The target is a bacterial MoaF-like domain-containing protein: MTEKDRKLILDGKTIDYTYEGGWRFKVLFYNGLAAYQFLGDDGETVSNSNEDIPYNSRIIRDDLYHVVWHEKNIGDLVSLVIDTEKNRIHSAALLDYRGSKPILHFESGDIHDFSDE

The starting binder is an antibody Fv: VH: EVQLQESGPSLVKPSQTLSLTCSVTGDFKFSSVLSWIRKFPGNKLEYMGYIDYRDRTYYHPSLKSRISITRDTSKNQYYLQLNSVTTEDTATYYCASSNLKVWGAGTTVTVSS VL: DIVLTQSPATLSVTPGDSVSLSCRASQSVDNYLHWYQQKSHESPRLLIKYASNLESGIPSRFSGSGSGTDFTLSINSVETEDFGMYFCQQDDDYPATFGGGTKLEIK

In silico complex, binder last:
Amino acid sequence: MTEKDRKLILDGKTIDYTYEGGWRFKVLFYNGLAAYQFLGDDGETVSNSNEDIPYNSRIIRDDLYHVVWHEKNIGDLVSLVIDTEKNRIHSAALLDYRGSKPILHFESGDIHDFSDE
Amino acid sequence: EVQLQESGPSLVKPSQTLSLTCSVTGDFKFSSVLSWIRKFPGNKLEYMGYIDYRDRTYYHPSLKSRISITRDTSKNQYYLQLNSVTTEDTATYYCASSNLKVWGAGTTVTVSS
Amino acid sequence: DIVLTQSPATLSVTPGDSVSLSCRASQSVDNYLHWYQQKSHESPRLLIKYASNLESGIPSRFSGSGSGTDFTLSINSVETEDFGMYFCQQDDDYPATFGGGTKLEIK
């Protein structure tokens, strides 16, 4: 049930965004999964990537999405609000939750592109 | 295409440290995590741990006191160190990419006097 | 640790037969259950991810089903290259764990 809902909302879309602190990500949604590239310090060169990450999503209202993905393979959980009216994202993430010092990342950013692939 | 290859000694004596290298070719350095897995005689697989692109590590609780996973990104190499080995550490050792999608060929290590 | 129990331990079949391999988890792993093939002298190969998602490049005769604690790998019309070991693996809760395997062998 929830897989079908996720697939119908964001599958086939991509988003390209930069956090206020400078971290840039490009994300593709497909078959209820996500893949991303992190474009690190220069905003152009791929520093790392991950793929086949399950996601769940909802439409809050027209032009406003909420998506969560769980990166079990590295122990990260990301919640992202996508505002296409204002071209902003708002993120809360729990990073390295299997480690001794998990980090809460709470940051907003700008959308460069949100389109169908 | 990403390729992984394990290397190191095939024979280690009890109480010594087992040291293995995983060498990576292709675009692997952008993968989020490198994992180590071992296969015991009798086909039992054990997930040992990982290191990720930020040098964050996870170790199987039963190994945590004697395992170390490190890397050298300039050489595209990842390292497994297992201290104080016993004959129970005899296994084929593998490295694997994110999501355990791509595995190396494996290297068999025997721990024996 | 989550224990994965595979059955049968050995399955003897003739090419062309259709078979099902079972994996049972000691607690729910939701859909975080994956299937691997390992042939003699080879490394494991990912077949199925998230219970039912066929990995790119894997023949469509392989399929997976189940959720929670009970999972099945099915092979429609076994081919000679399919003989070998099959493992299930979970990563819902760490450490990730593997089943004990099912040997698929020629009758």
């Amino acid at each position: 049930m929830t897989e079908k809902d996720r697939k119908l909302i964001l599958d086939g879309k991509t988003i390209d965004y930069t956090y206020e602190g400078g971290w840039r990500f490009k994300v593709l949604f497909y078959n209820g999964l996500a893949a991303y590239q992190f474009l690190g310090d220069d905003g152009e060169t791929v520093s790392n990537s991950n793929e086949d990450i399950p996601y769940n999503s909802r439409i809050i209202r027209d032009d406003l999405y909420h998506v969560v993905w769980h990166e079990k393979n590295i122990g990260d959980l990301v919640s992202l609000v996508i505002d296409t009216e204002k071209n902003r994202i708002h993120s809360a993430a729990l990073l390295d939750y299997r480690g001794s010092k998990p980090i809460l990342h709470f940051e907003s950013g700008d959308i460069h592109d949100f389109s169908d692939e | 295409e990403v390729q992984l290859q394990e290397s190191g000694p095939s024979l280690v004596k009890p109480s010594q440290t087992l040291s293995l290298t995983c060498s990576v070719t292709g675009d692997f350095k952008f993968s989020s995590v490198l994992s180590w897995i071992r296969k015991f005689p009798g086909n039992k697989l054990e997930y040992m741990g990982y290191i990720d692109y930020r040098d964050r590590t996870y170790y199987h609780p039963s190994l945590k006191s004697r395992i170390s996973i490190t890397r050298d990104t300039s050489k595209n190499q990842y390292y497994l160190q297992l201290n104080s080995v016993t004959t129970e550490d005899t296994a084929t050792y593998y490295c694997a990419s994110s999501n355990l999608k791509v595995w190396g060929a494996g290297t068999t290590v025997t721990v024996s006097s | 640790d989550i224990v994965l129990t595979q059955s049968p331990a050995t399955l003897s079949v003739t090419p062309g037969d259709s078979v099902s391999l079972s994996c049972r988890a000691s607690q729910s792993v939701d859909n975080y259950l994956h299937w691997y093939q390992q042939k003699s002298h080879e490394s494991p190969r990912l077949l199925i991810k998230y219970a039912s998602n066929l990995e790119s490049g894997i023949p469509s005769r392989f399929s997976g089903s189940g959720s929670g604690t009970d999972f099945t790998l099915s092979i429609n019309s076994v081919e000679t290259e399919d003989f070998g070991m099959y493992f299930c693996q979970q990563d819902d809760d760490y450490p990730a764990t593997f089943g004990g395997g099912t040997k698929l062998e020629i009758k």

The site centers on a stretch of strand from S47 to P54, alongside loops carrying K72 to I74 and D96 to G99. Target residues have no prefix, while H: and L: mark the antibody's heavy and light chains, each numbered sequentially. Every structure and effect we discuss is a model's prediction, plausible but untested by experiment. Each round is compared with the working design, the best one so far.

We begin with H:K101I, in CDR-H3, where the lysine forms a salt bridge with E51. The change is predicted to impair binding, so the lysine stays. Isoleucine still rests against E51, but it cannot pair with a carboxylate, and that lost attraction probably explains the cost.

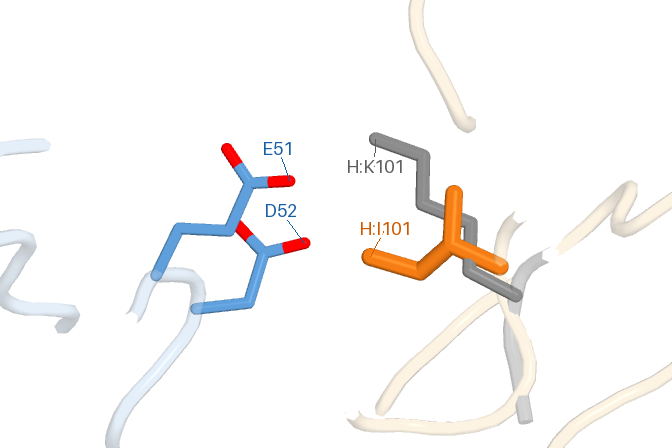
H:K101I beside E51 and D52, with the old side chain in gray, the new one in orange and target residues in blue. Dashes in these pictures mark polar contacts in a single prediction; a bond that most other predictions lack is treated as absent in the text.

Round two is H:N99H, in the same loop. The asparagine hydrogen-bonds to N73 and the backbone of E51. The calculation is indifferent, and we keep asparagine. Histidine holds the backbone bond, adds one to N50 and leans on N73, apparently an even exchange of polar contacts.

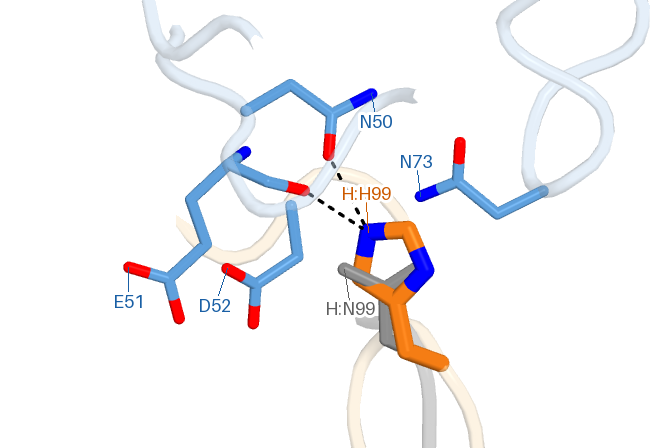
H:N99H with target residues N50, E51, D52 and N73.

Now to CDR-H1 and H:F30H. The phenylalanine lies across V46, S47 and N48, while its backbone hydrogen-bonds to that of S49. This is predicted to be neutral and is not adopted. Histidine preserves the backbone pairing and touches V46 and N48. It loses S47 but bonds to the V46 backbone, which may compensate.

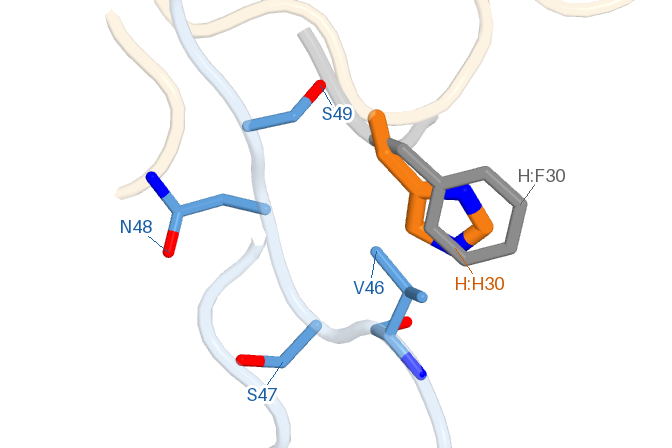
H:F30H along the target's V46 to S49.

On the light chain, we try L:Y50M in CDR-L2. This tyrosine contacts L33, D52 and P54 and hydrogen-bonds to the D52 backbone. Methionine is predicted to diminish binding, so tyrosine remains. Only the contact with P54 survives. A flexible, unbranched side chain may settle poorly on this patch, though the lost contacts need not be the whole explanation.

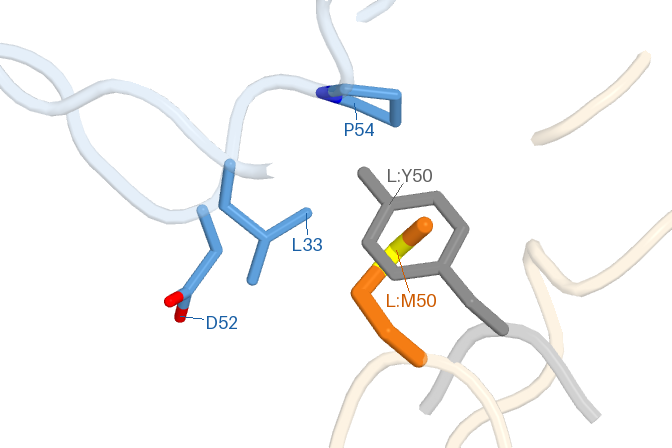
L:Y50M near L33, D52 and P54.

Round five, L:Y50D, replaces that same tyrosine over L33, D52 and P54. The calculation strongly disfavors it, and it is dropped. The model cannot place the complex with confidence, so we have no new contacts to read. Plausibly, a short, charged group suits neither the nonpolar L33 and P54 nor the acidic D52.

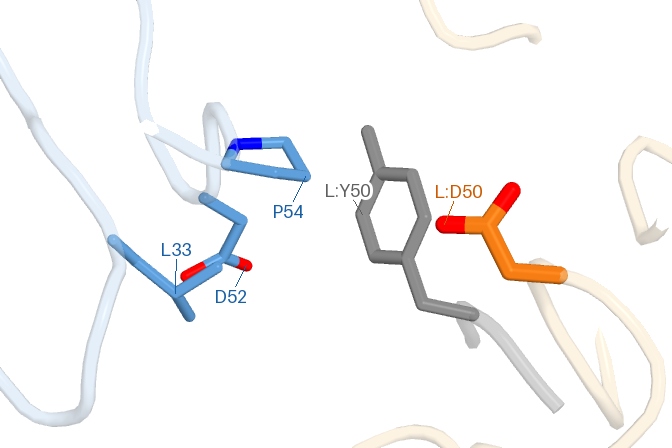
L:Y50D, with L33, D52 and P54 drawn on the target.

Next comes H:Y53Q in CDR-H2, where the tyrosine sits against N48. Predicted binding is about the same, and the working design stands. Glutamine reaches N48 too, suggesting that this contact does not require a ring.

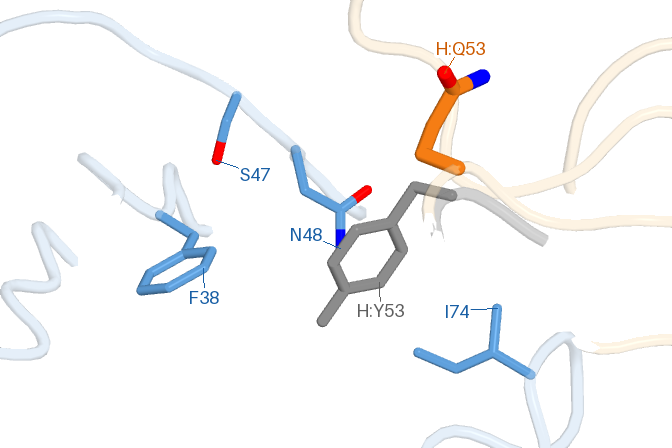
H:Y53Q among F38, S47, N48 and I74.

In CDR-L1, L:Y32E replaces a tyrosine that touches P54 and K72. This is predicted to be deleterious, and we leave it behind. Glutamate makes a salt bridge with K72, but it gives up P54, and L:Y50 no longer packs against D52. An exposed ion pair, competing with water, seems a poor substitute for the ring's packing.

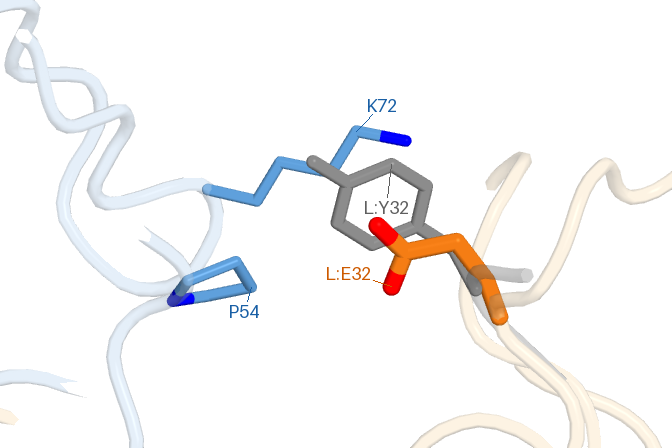
L:Y32E next to P54 and K72.

L:Y32K puts the opposite charge in place of that tyrosine on P54 and K72. The calculation disfavors lysine, so we retain tyrosine. The lysine finds no lasting partner, while heavy-chain hydrogen bonds shift around N50 and N73. Repulsion from K72 may contribute, but with both charges faring poorly, the shared cause is more likely the missing ring.

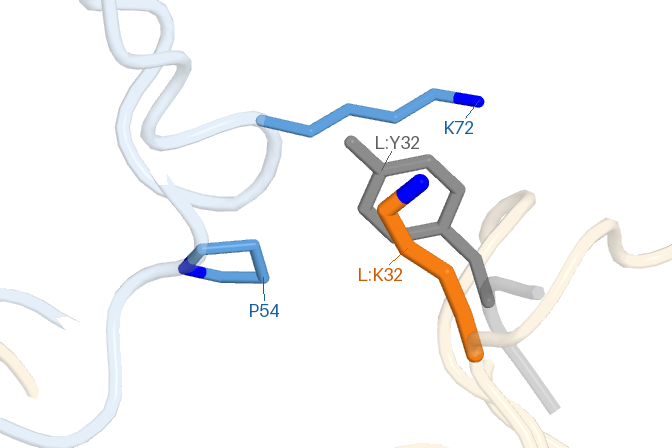
L:Y32K with the target's P54 and K72.

Round nine returns to CDR-H1 with H:V33A, where the valine presses against I74. The change is predicted to improve binding and joins the working design. Alanine only grazes N73 and I74, but its neighbors rearrange: H:S32 meets I74, H:R54 meets W23, and H:S98 hydrogen-bonds to N73. Meanwhile H:N99 loses its bonds to E51 and N73, and H:S32 loses a bond to the S49 backbone. Perhaps less bulk lets the heavy chain settle better around the N73 and I74 loop.

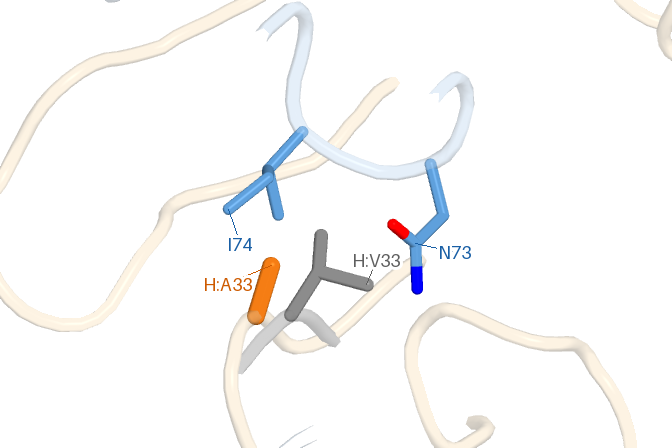
H:V33A facing N73 and I74.

From this new design we try L:N53G, in CDR-L2, where the asparagine just brushes the target's N31 and L33. The predicted effect is neutral, and asparagine stays. Glycine makes no persistent contact, but there was probably little to lose.

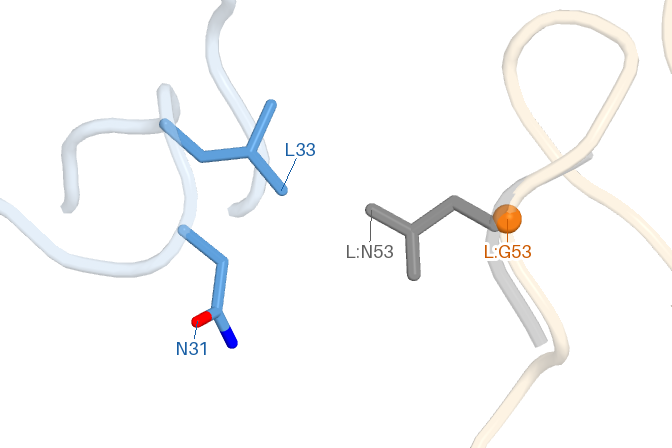
L:N53G near the target's N31 and L33.

Then comes H:S32A, in CDR-H1. The serine now contacts N50 and I74 and pairs its backbone with that of S49. The calculation shows no preference, so we continue with serine. Alanine keeps all of this, and H:D52 also reaches I74. The hydroxyl appears dispensable in this setting.

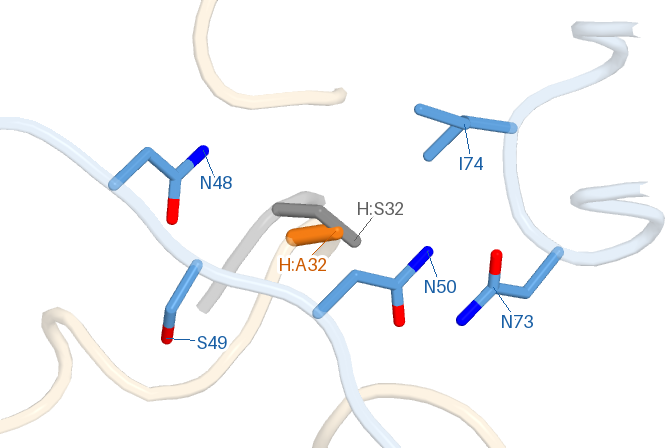
H:S32A with N48, S49, N50, N73 and I74.

H:S32R puts a long, charged side chain in place of that serine beside S49, N50 and I74. This too is predicted to be neutral and is set aside. The old contacts give way to a backbone hydrogen bond with N48, and H:R54 leaves W23. The contacts do not explain why so much rearrangement costs so little.

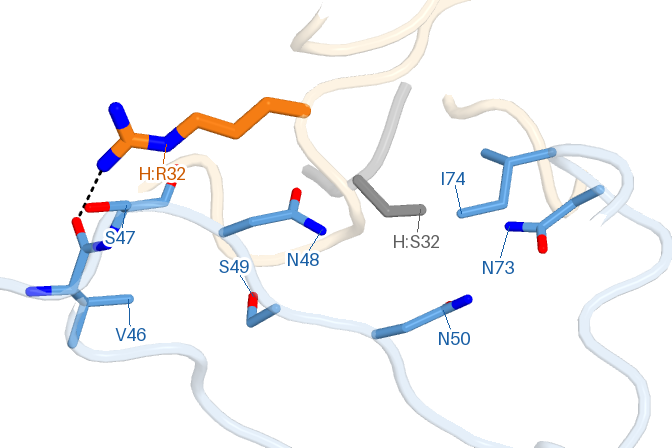
H:S32R alongside V46 to N50, N73 and I74.

Round thirteen is L:Y50L. In the current design, the tyrosine touches L33 and P54 and bonds to the D52 backbone. Predicted binding hardly moves, and tyrosine is kept. Leucine contacts only P54, just as methionine did, so the contacts cannot account for their different outcomes. Its branched shape may fit better, or the intervening H:V33A may have made this position more forgiving.

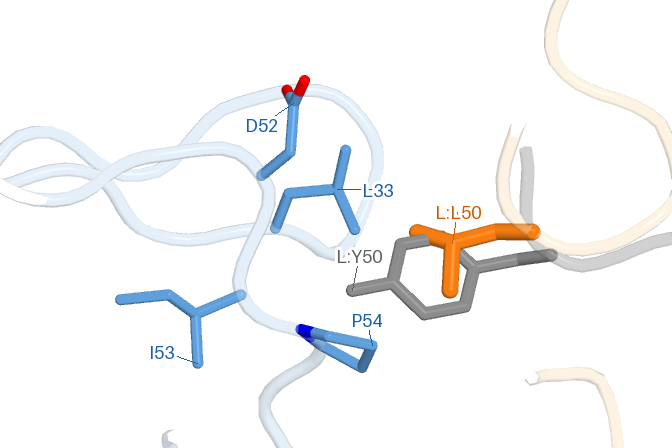
L:Y50L beside L33, D52, I53 and P54.

We move to L:N31F in CDR-L1, where the asparagine has no consistent contact with the target. Phenylalanine is predicted to boost binding, and we carry it forward. Its ring lands on P54. Aromatic rings pack well against proline, so the gain likely comes from covering more nonpolar surface with no existing contact to sacrifice.

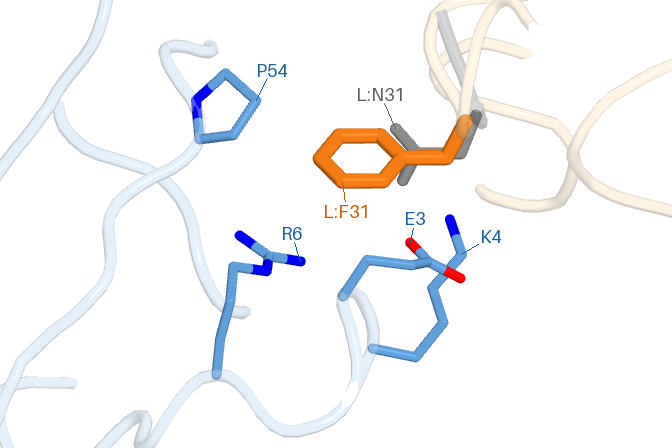
L:N31F with E3, K4, R6 and P54.

Back in CDR-H2, we make H:R56S. The arginine forms salt bridges with D76 and D96, lies against D96 and hydrogen-bonds to the I74 backbone. The change is favored by the calculation and enters the working design. Serine hydrogen-bonds to D96, while H:R54 takes over the bonds to D76 and the I74 backbone. There are apparent costs: H:Y50 loses its own bond to that backbone, and H:D52 comes near the like-charged D96. Still, the acidic patch may be better served by H:R54 with a small polar neighbor than by a pair of competing arginines.

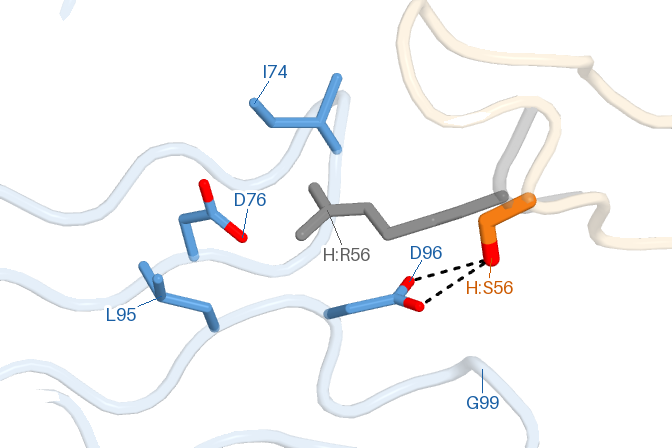
H:R56S among I74, D76, L95, D96 and G99.

H:Y53F removes the hydroxyl from the tyrosine resting on N48. It is predicted to leave binding essentially unchanged, and we do not take it up. Phenylalanine stays on N48, and H:S32 gains a hydrogen bond to N73. As with glutamine, simple contact seems to be enough here.

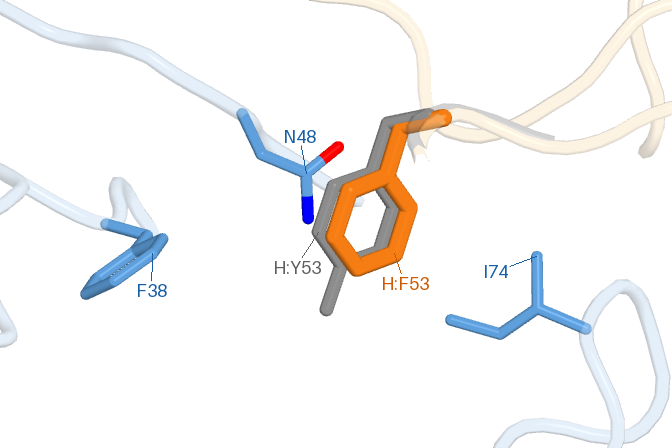
H:Y53F near F38, N48 and I74.

Round seventeen is L:N53K, at an asparagine that now hydrogen-bonds to the target's N31. The calculation rates the two about equally, so asparagine remains. Lysine forms a salt bridge with E3, bonds to the N31 backbone and touches L33. Those gains may be offset by the cost of ordering a flexible side chain and stripping its water.

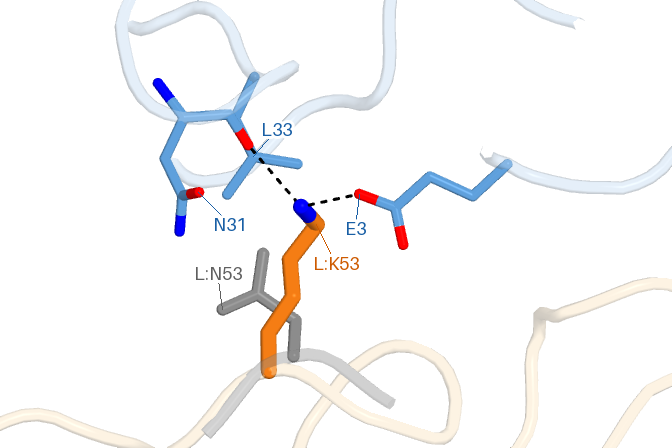
L:N53K with the target's E3, N31 and L33.

In the light-chain framework, L:K49A replaces a lysine that lies against D52 and forms a salt bridge with it. The change is predicted to be neutral, and lysine stays. Alanine has no stable target contact, while H:S32 picks up a bond to N73. The bridge may be worth little because H:K101 also pairs with D52 in this design.

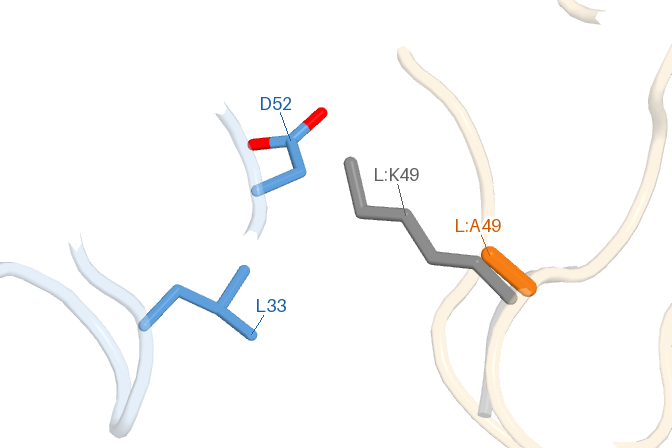
L:K49A beside L33 and D52.

The best design overall combines H:V33A, L:N31F and H:R56S. It is predicted to bind far better than the start, with a confidently modelled interface: VH: EVQLQESGPSLVKPSQTLSLTCSVTGDFKFSSALSWIRKFPGNKLEYMGYIDYRDSTYYHPSLKSRISITRDTSKNQYYLQLNSVTTEDTATYYCASSNLKVWGAGTTVTVSS VL: DIVLTQSPATLSVTPGDSVSLSCRASQSVDFYLHWYQQKSHESPRLLIKYASNLESGIPSRFSGSGSGTDFTLSINSVETEDFGMYFCQQDDDYPATFGGGTKLEIK

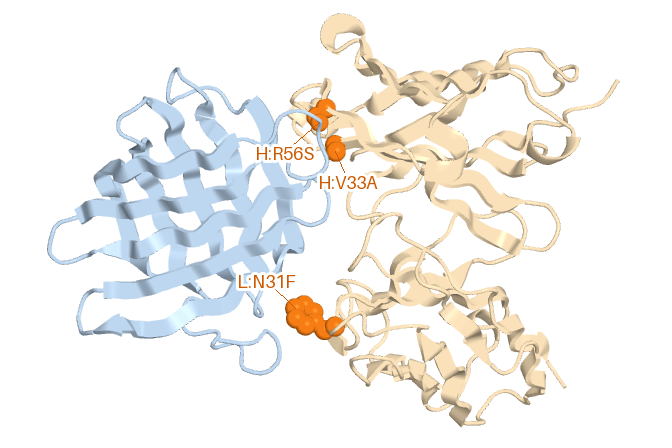
The whole final complex, with the target in pale blue, the binder in pale orange and the side chains that differ from the start as orange spheres.

So what does this target want? Around P54, the predictions favor nonpolar, preferably aromatic, side chains: L:F31 on P54 and R6, L:Y32 against nearby K72, and L:Y50 across L33, D52 and P54. Leucine can stand in for L:Y50, at least alongside H:V33A. Avoid methionine and especially aspartate there, and avoid replacing L:Y32 with either charge.

At the acidic patches, the predictions favor well-placed positive charge. Keep H:K101 facing E51 and D52, and let H:R54 meet D76 and D96 with a small polar neighbor, H:S56. Beside N73 and I74, they favor the compact H:A33, with H:S98 bonding to N73.

The modelled interface also rests on H:F30 and H:S32 pairing their backbones with S49, L:D92 bridging to K72, and H:Y50, H:Y58 and L:Y94 gathering around R98, though those last residues and L:D92 were never varied. The substitutions tried at H:F30, H:S32, H:Y53, H:N99, L:K49 and L:N53 make little predicted difference. Above all, the predictions favor a good fit around P54 and the N73 and I74 loop over simply adding salt bridges.